The starting design is an antibody Fv that sits across a largely helical, positively charged surface of its target, a DUF1259 domain-containing protein, with both variable domains making contact.

The target sequence is: MPKKASLCKQFSRIIRGQSGFAGGKCVATINRNQIKATILGKRFRVTSSFSFESLNQKTGKALCLGRAAFLQKEVNPFISAIRKQGIRVSSIRNEWLFDRPRLIYVNMEAVDKPLAFARKVRRALDAIPS

The starting design is: VH: QVQLQESGPGLVKPSETLSLTCTVSGFSVEDYSWHWVRQAPGKGLEWLGVIELPDSSEYNTPFTSRLTISVDTSKNQFSLKLSSVTAADTAVYYCAREKRSAFDHWGQGTLVTVSS VL: EIVLTQSPDFQSVTPKEKVTITCRASQSVFSLLHWYQQKPDQSPKLLIKHASTLESGIPSRFSGSGSGTDFTLTINSLEAEDAATYYCQQSFYDPLTFGQGTKLEIK

The two are predicted to dock like this:
Amino acid sequence: MPKKASLCKQFSRIIRGQSGFAGGKCVATINRNQIKATILGKRFRVTSSFSFESLNQKTGKALCLGRAAFLQKEVNPFISAIRKQGIRVSSIRNEWLFDRPRLIYVNMEAVDKPLAFARKVRRALDAIPS
Amino acid sequence: QVQLQESGPGLVKPSETLSLTCTVSGFSVEDYSWHWVRQAPGKGLEWLGVIELPDSSEYNTPFTSRLTISVDTSKNQFSLKLSSVTAADTAVYYCAREKRSAFDHWGQGTLVTVSS
Amino acid sequence: EIVLTQSPDFQSVTPKEKVTITCRASQSVFSLLHWYQQKPDQSPKLLIKHASTLESGIPSRFSGSGSGTDFTLTINSLEAEDAATYYCQQSFYDPLTFGQGTKLEIK
């Protein structure tokens, strides 16, 4: 039998992240366990998150946000790809002083249908050389 | 195993609506992105559109005014309607599953001929 | 809209030879380019995904390379069963687009 899927579950499935829903906000979280990162010599779990909130039921559009962690070499390819999808980048930064390897965080924002945003994000993530 | 099968009339008169259904087995239509692709006789492949649940569809530009893609989760099916058809719409129509951006499963295709 | 231009349109080839088919995109599609094989009266079949990843069940004589705008499908030792039409397809931009196809025939 087909299973019902919530919008948040579908959003997270497209992103390929773990879904979490609380307070009217859907968050999909990606763990990059392949990156063996440390901060101050301690193991650090590298995660990225993408979310939607404030869904307008008439238009189907929501506020969609992302905060994603990248290796230095992945940053420009990702920025190029996400901008070609029409998603605004709000910040690019070091987050931690003593990370190893160096992690760069990118914030992004859009007003879009959640599943359309998820597809665009997934395409940009998949565009990074592996 | 995932299987996709197109069904619908093989002959449609000009100006009428072409209507096709893709029946999915092995997975829920809710779990993937589902596409329609067509191929005119002796020609290449042309992407028509995609659906991910009822409110998330995109159509190729020439078809935006004539094409509707819909999903019926209770029957595990998705469908295509193309209105105001002409002879130029004669083609083999395929349904396809997208997984990780590629079309990894295709239906067998169904020929639709537009003729008076 | 992204135009994918394949070369050659047609090639007659001898078994056991190496065959190279190219696909050029009008803009960068990054690595989101896929290759399909279509035999007469059959559905397309995925060969290579994400420019260079071989799909499960596809013979290792097939390989793909490239990124950005220039991509190549290679058949290292052609078999008679490889006579088919080959299509590249990009999935980075909507609308999704296919190359015009490359037909391979056996001499």

Binder residues carry the prefix H: or L: for the heavy or light chain, and target residues have no prefix. Numbering runs sequentially along each chain and follows no antibody scheme. All structures and binding effects described here are computed, not measured in the laboratory.

On the heavy side, H:E52 forms a salt bridge with R119, H:S56 rests against L115, H:E30 makes a backbone hydrogen bond to Q10, and H:R100 lies against R16 despite their like charges. On the light side, L:F30 covers S80, A81 and A127, while L:F92 lies against A81, K84, Q85 and R123, with L:Y93 beside it on K84. R123 also meets L:L32, L:S91 and L:D94, and D126 is contacted by L:S31, L:L32 and L:H50. Each step makes a substitution in the current lead, initially this design, and is judged against that lead.

The first step is H:E52->D, in CDR-H2, and the variant's predicted grip on the target tightens. The glutamate lies against R119 and pairs with its charge. Aspartate, one methylene shorter, keeps that salt bridge, adds another to R13 and touches L115, while elsewhere H:E58 pairs with K113. The shorter side chain probably places the same negative charge more favorably between the target's arginines. This variant becomes the current lead.

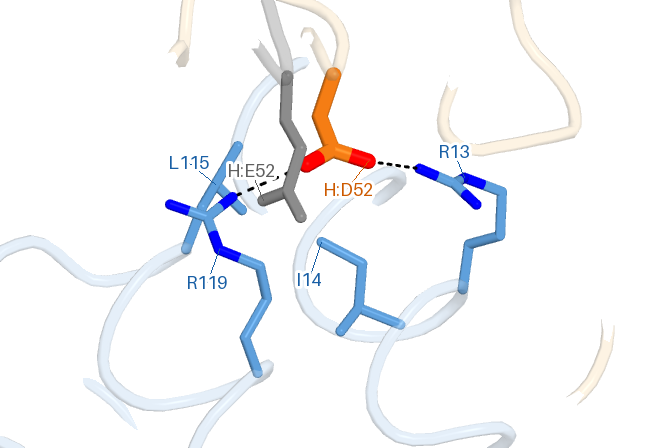
H:E52->D is shown with the old side chain in gray, the new one in orange, and target residues R13, I14, L115 and R119 in blue. These views use one predicted model apiece and draw its polar contacts as dashes; only those that persist from model to model count as bonds in the text.

In the presence of L:S91->D, in CDR-L3, modelled binding appears diminished. Serine and aspartate both make a backbone hydrogen bond to R123, so the new charge earns no salt bridge. L:H50 loses its contact with D126, although H:L53 gains one with L115. A carboxylate is costly to strip of water, and here that cost may go unrepaid. The serine stays.

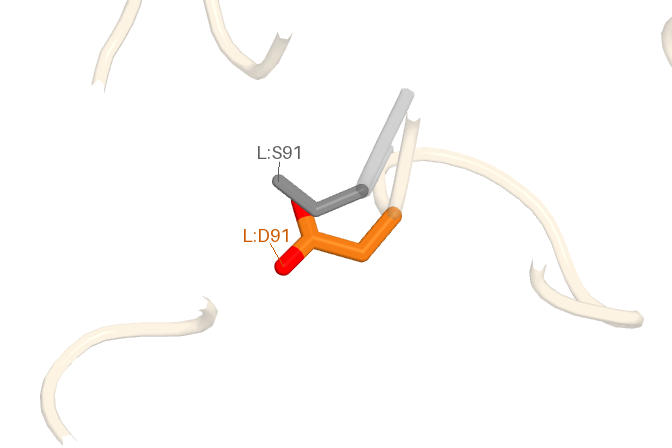
L:S91->D is shown in close-up, with no target residue near enough to be drawn.

The L:F92->L variant, changed at the next position of CDR-L3, shows far poorer predicted binding. Phenylalanine spreads its ring over A81, K84, Q85 and R123, and the residue also makes a backbone hydrogen bond to Q85. The leucine variant cannot be placed reliably on the target, so its contacts are unknown. Since leucine is also hydrophobic, the result suggests that the size or flat shape of the ring matters too. The current lead is unchanged.

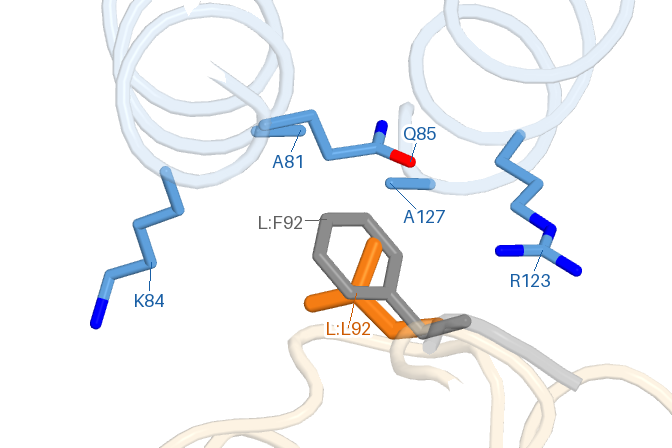
L:F92->L is shown with target residues A81, K84, Q85, R123 and A127.

For H:Y32->V, in CDR-H1, computed binding to the target is lower. Tyrosine only grazes R13, and valine does the same, but the salt bridge between H:D52 and R13 disappears. The effect may therefore be indirect, with the large ring supporting the surrounding loops in a way that a small, branched side chain cannot. The substitution is not kept.

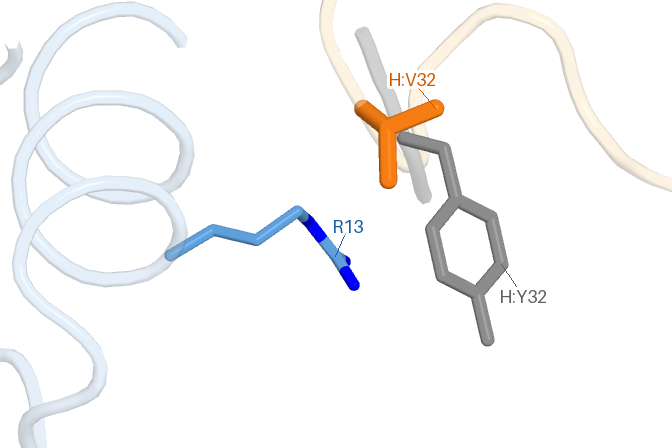
H:Y32->V is shown beside target residue R13.

With H:E30->Y, also in CDR-H1, the modelled grip on the target loosens. The backbone hydrogen bond to Q10 survives, and tyrosine additionally leans on that glutamine, while H:E58 loses its salt bridge with K113. Giving up a negative charge near so basic a surface may cost more than the added packing returns. The current lead retains its glutamate.

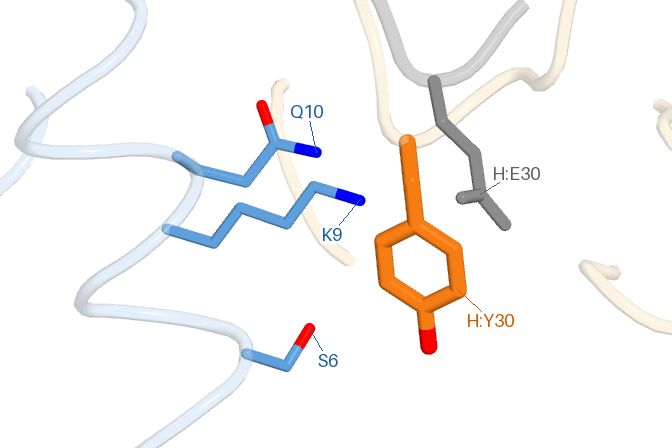
H:E30->Y is shown with target residues S6, K9 and Q10.

In the presence of L:F92->E, predicted binding appears greatly diminished. No dependable pose emerges to compare with the phenylalanine's contacts on A81, K84, Q85 and R123. An acid might seem suited to a site bordered by lysine and arginine, but these residues also have long hydrocarbon stems, and covering them is probably what the ring contributes. The variant is set aside.

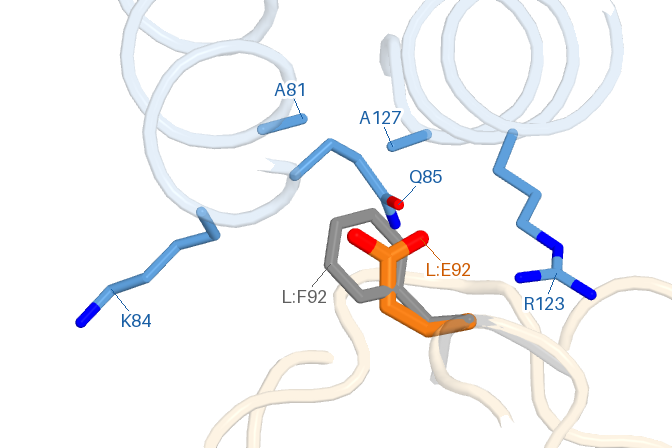
L:F92->E is shown laid onto the earlier design's pose, with target residues A81, K84, Q85, R123 and A127.

The H:S33->D variant, altered in CDR-H1, shows poorer computed binding. Serine scarcely reaches R13, whereas aspartate forms a salt bridge with it, so the contacts do not explain the result. One possibility is that another acid close to H:D52, which already pairs with R13, brings repulsion and a desolvation cost. The serine is retained.

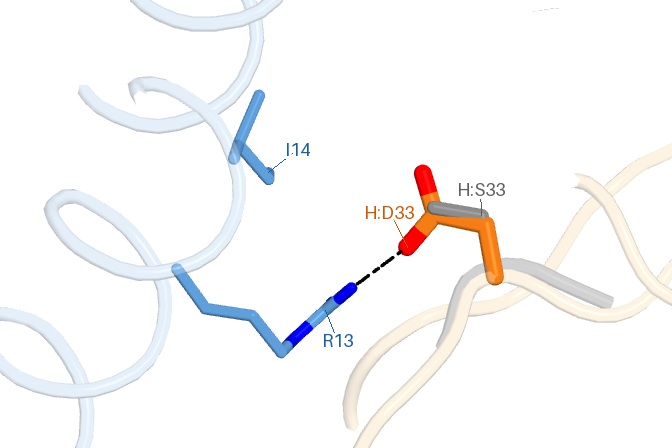
H:S33->D is shown with target residues R13 and I14.

For L:F92->S, predicted binding is much lower. The variant has no trustworthy placement on the target, so no new contacts can be described. Serine is small and polar, and it presumably leaves bare most of the surface that phenylalanine covers between A81 and R123. The current lead stands.

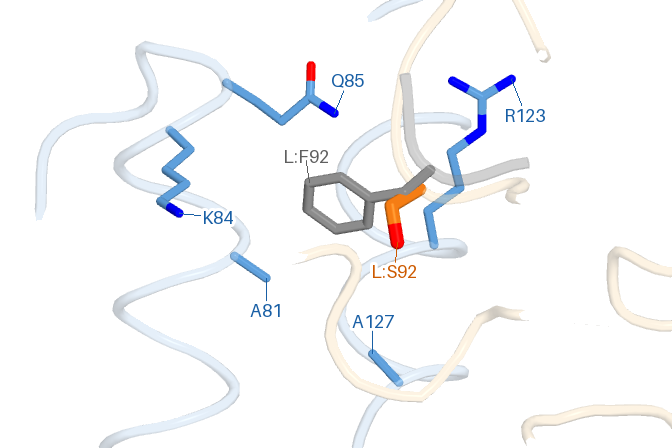
L:F92->S is shown with target residues A81, K84, Q85, R123 and A127.

The expected grip of the L:F92->V variant on the target loosens sharply. Once again, the ring's well-defined contacts give way to an uncertain pose. Valine is nonpolar but short and branched close to the backbone, and its result agrees with that of leucine in suggesting that hydrophobicity without a broad ring is insufficient. Phenylalanine remains in place.

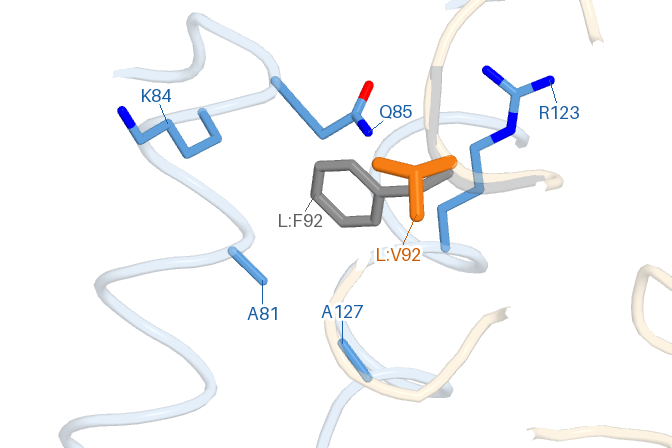
L:F92->V is shown laid onto the earlier design's pose, with target residues A81, K84, Q85, R123 and A127.

In the presence of L:S31->R, in CDR-L1, modelled binding appears enhanced. Serine hydrogen-bonds to the backbone of D126, and arginine keeps that interaction while also reaching the backbone of I128. Here the target's last helix gives way to a loop, and the exposed carbonyl oxygens typical of a helix end would suit a long, positively charged donor. That gain seems to outweigh the loss of a backbone hydrogen bond between H:D31 and R13. The current lead becomes H:E52->D/L:S31->R.

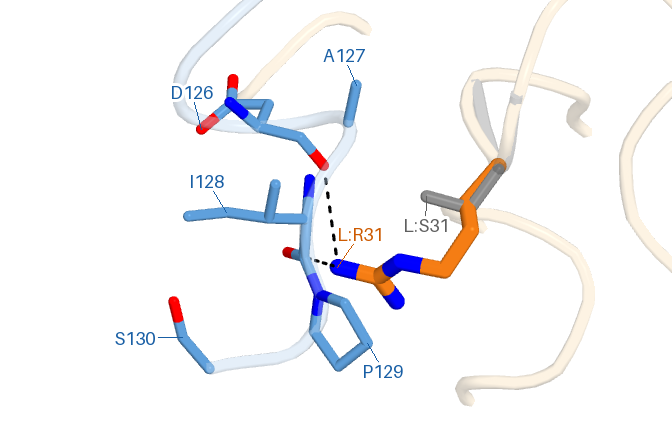
L:S31->R is shown with target residues D126, A127, I128, P129 and S130.

The L:L32->F variant, changed at the adjacent CDR-L1 position, shows far poorer predicted binding. In the current lead, leucine fits against R123, D126 and A127, but with phenylalanine the complex cannot be modelled with confidence. A plausible reading is that the space against this helix is already filled and cannot take a larger, rigid ring. The leucine is kept.

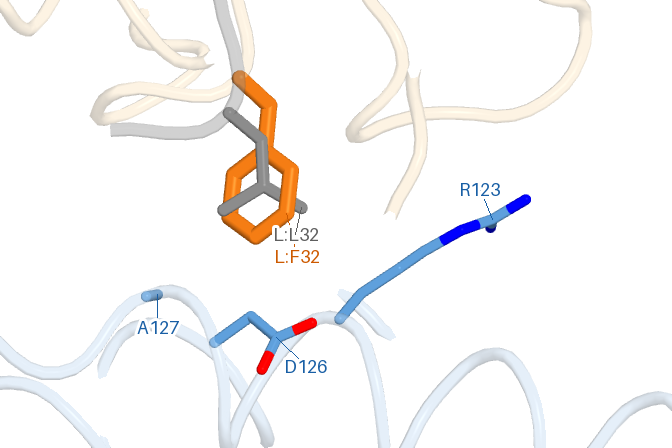
L:L32->F is shown with target residues R123, D126 and A127.

For L:R31->I, computed binding is lower. The isoleucine side chain cannot donate hydrogen bonds, so the links to the backbone of D126 and I128 are replaced by a nonpolar contact with A127. Nearby, H:S101 loses its hydrogen bond to D126, L:H50 leaves D126, and L:L32 leaves A127. A new contact between L:F92 and A127 and the return of the bond between H:D31 and R13 apparently do not compensate. Taken together, serine, arginine and isoleucine suggest that this position rewards a donor with long reach. Arginine stays.

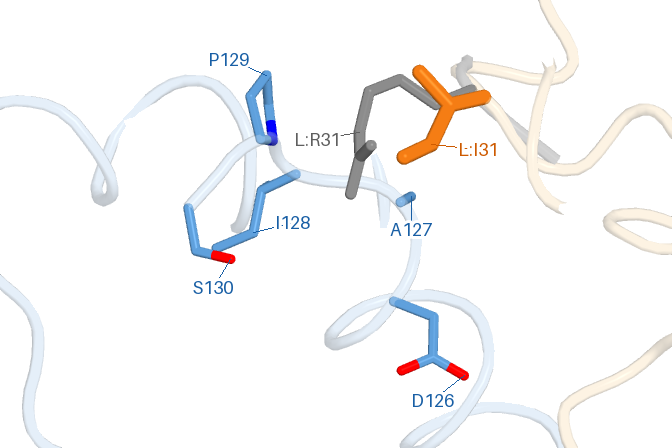
L:R31->I is shown with target residues D126, A127, I128, P129 and S130.

When L:F92->L is made again, now alongside L:R31, the predicted grip on the target loosens greatly. This time the contacts can be read: leucine touches only R123, giving up A81, K84 and Q85 along with the backbone hydrogen bond. L:F30 trades K84 for P77, L:H50 leaves D126, and H:S33 loses a hydrogen bond that it makes to R13 in the current lead. L:Y93 gains a contact with Q85 and H:D31 regains its bond to R13, but these seem a poor exchange for a ring that spans two helices. The substitution is again discarded.

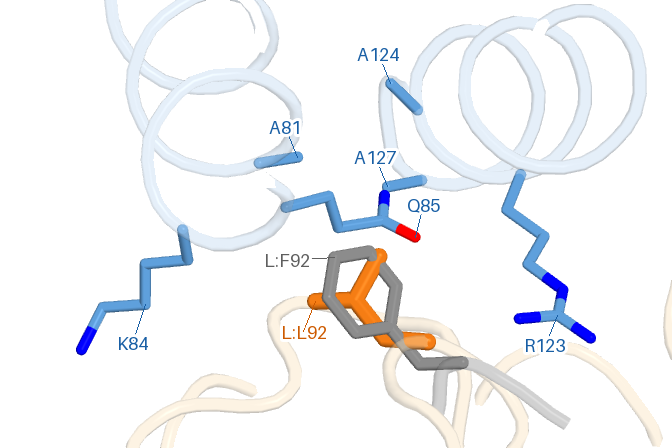
L:F92->L is shown with target residues A81, K84, Q85, R123, A124 and A127.

In the presence of L:F92->E, likewise repeated on the current lead, modelled binding appears severely diminished. Glutamate forms a salt bridge with R123, but the contacts with A81, K84 and Q85 vanish and the binder adopts a different pose. The charge pair seems unable to hold the arrangement that the ring supports, and the variant is not carried forward.

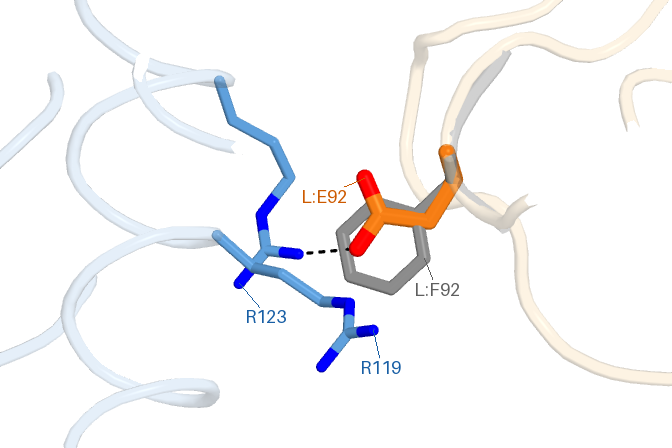
L:F92->E is shown with the old binder laid onto the new pose, beside target residues R119 and R123.

The H:L53->A variant, altered in CDR-H2, shows better predicted binding. Leucine rests on Q10, whereas alanine only brushes Q10 and L115, so the gains lie elsewhere. R119 acquires a hydrogen bond from H:S33 and a salt bridge with H:E98. H:D52 exchanges its salt bridge to R13 for a backbone hydrogen bond, and H:S101 loses its bond to D126. Removing bulk probably lets the heavy-chain loops settle more closely around R119. This substitution is kept.

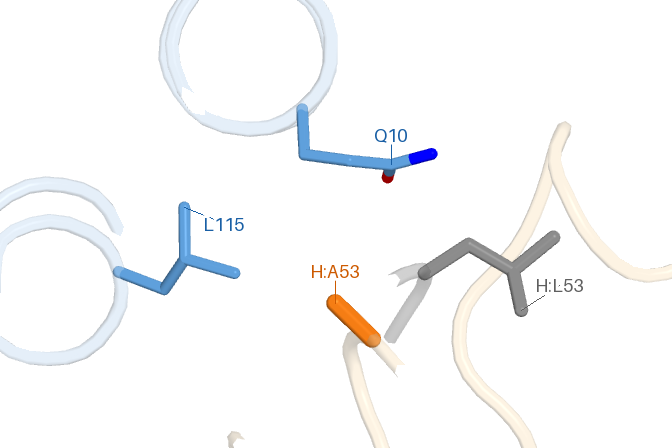
H:L53->A is shown with target residues Q10 and L115.

The best design of the series is therefore H:E52->D/H:L53->A/L:S31->R. It is predicted to bind far better than the starting design, and its interface is modelled with confidence.

Its sequence is: VH: QVQLQESGPGLVKPSETLSLTCTVSGFSVEDYSWHWVRQAPGKGLEWLGVIDAPDSSEYNTPFTSRLTISVDTSKNQFSLKLSSVTAADTAVYYCAREKRSAFDHWGQGTLVTVSS VL: EIVLTQSPDFQSVTPKEKVTITCRASQSVFRLLHWYQQKPDQSPKLLIKHASTLESGIPSRFSGSGSGTDFTLTINSLEAEDAATYYCQQSFYDPLTFGQGTKLEIK

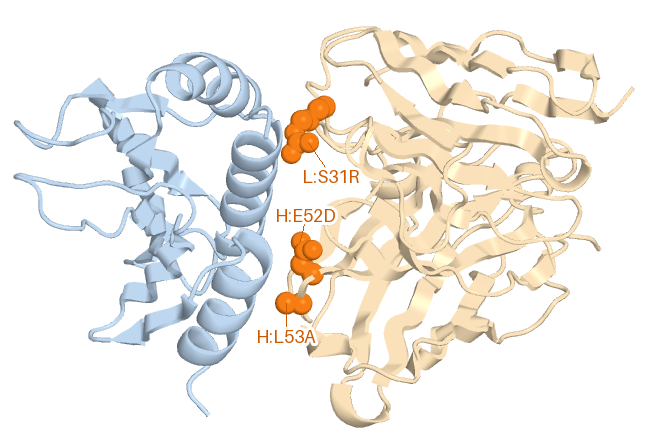
The whole final complex is shown with the target in pale blue, the binder in pale orange, and the side chains that differ from the start as orange spheres.

Against this target, the predictions favor a closely fitted light-chain patch, paired with a heavy-chain polar network around R13 and R119. The light chain is best served by phenylalanine at L:92, spanning A81, K84, Q85 and R123, and by leucine at L:32, against R123, D126 and A127. At L:31, the preference is for a long hydrogen-bond donor, arginine, that reaches the backbone at the helix end. L:F30, L:Y93 and L:D94 add packing and charge pairing, although no step tests them. In the heavy chain, the predictions favor a short acid at H:52, a small residue at H:53 and serine at H:33, an arrangement in which H:S33, H:D52 and H:E98 all engage R119.

The changes to avoid most are replacing the ring at L:92 with an aliphatic, small polar or acidic side chain, and enlarging L:32 to phenylalanine. Predicted binding also falls with isoleucine at L:31, valine in place of H:Y32 and tyrosine in place of H:E30. Although the surface is basic, aspartate is disfavored at both L:91 and H:33, so negative charge is expected to help only where it is well placed.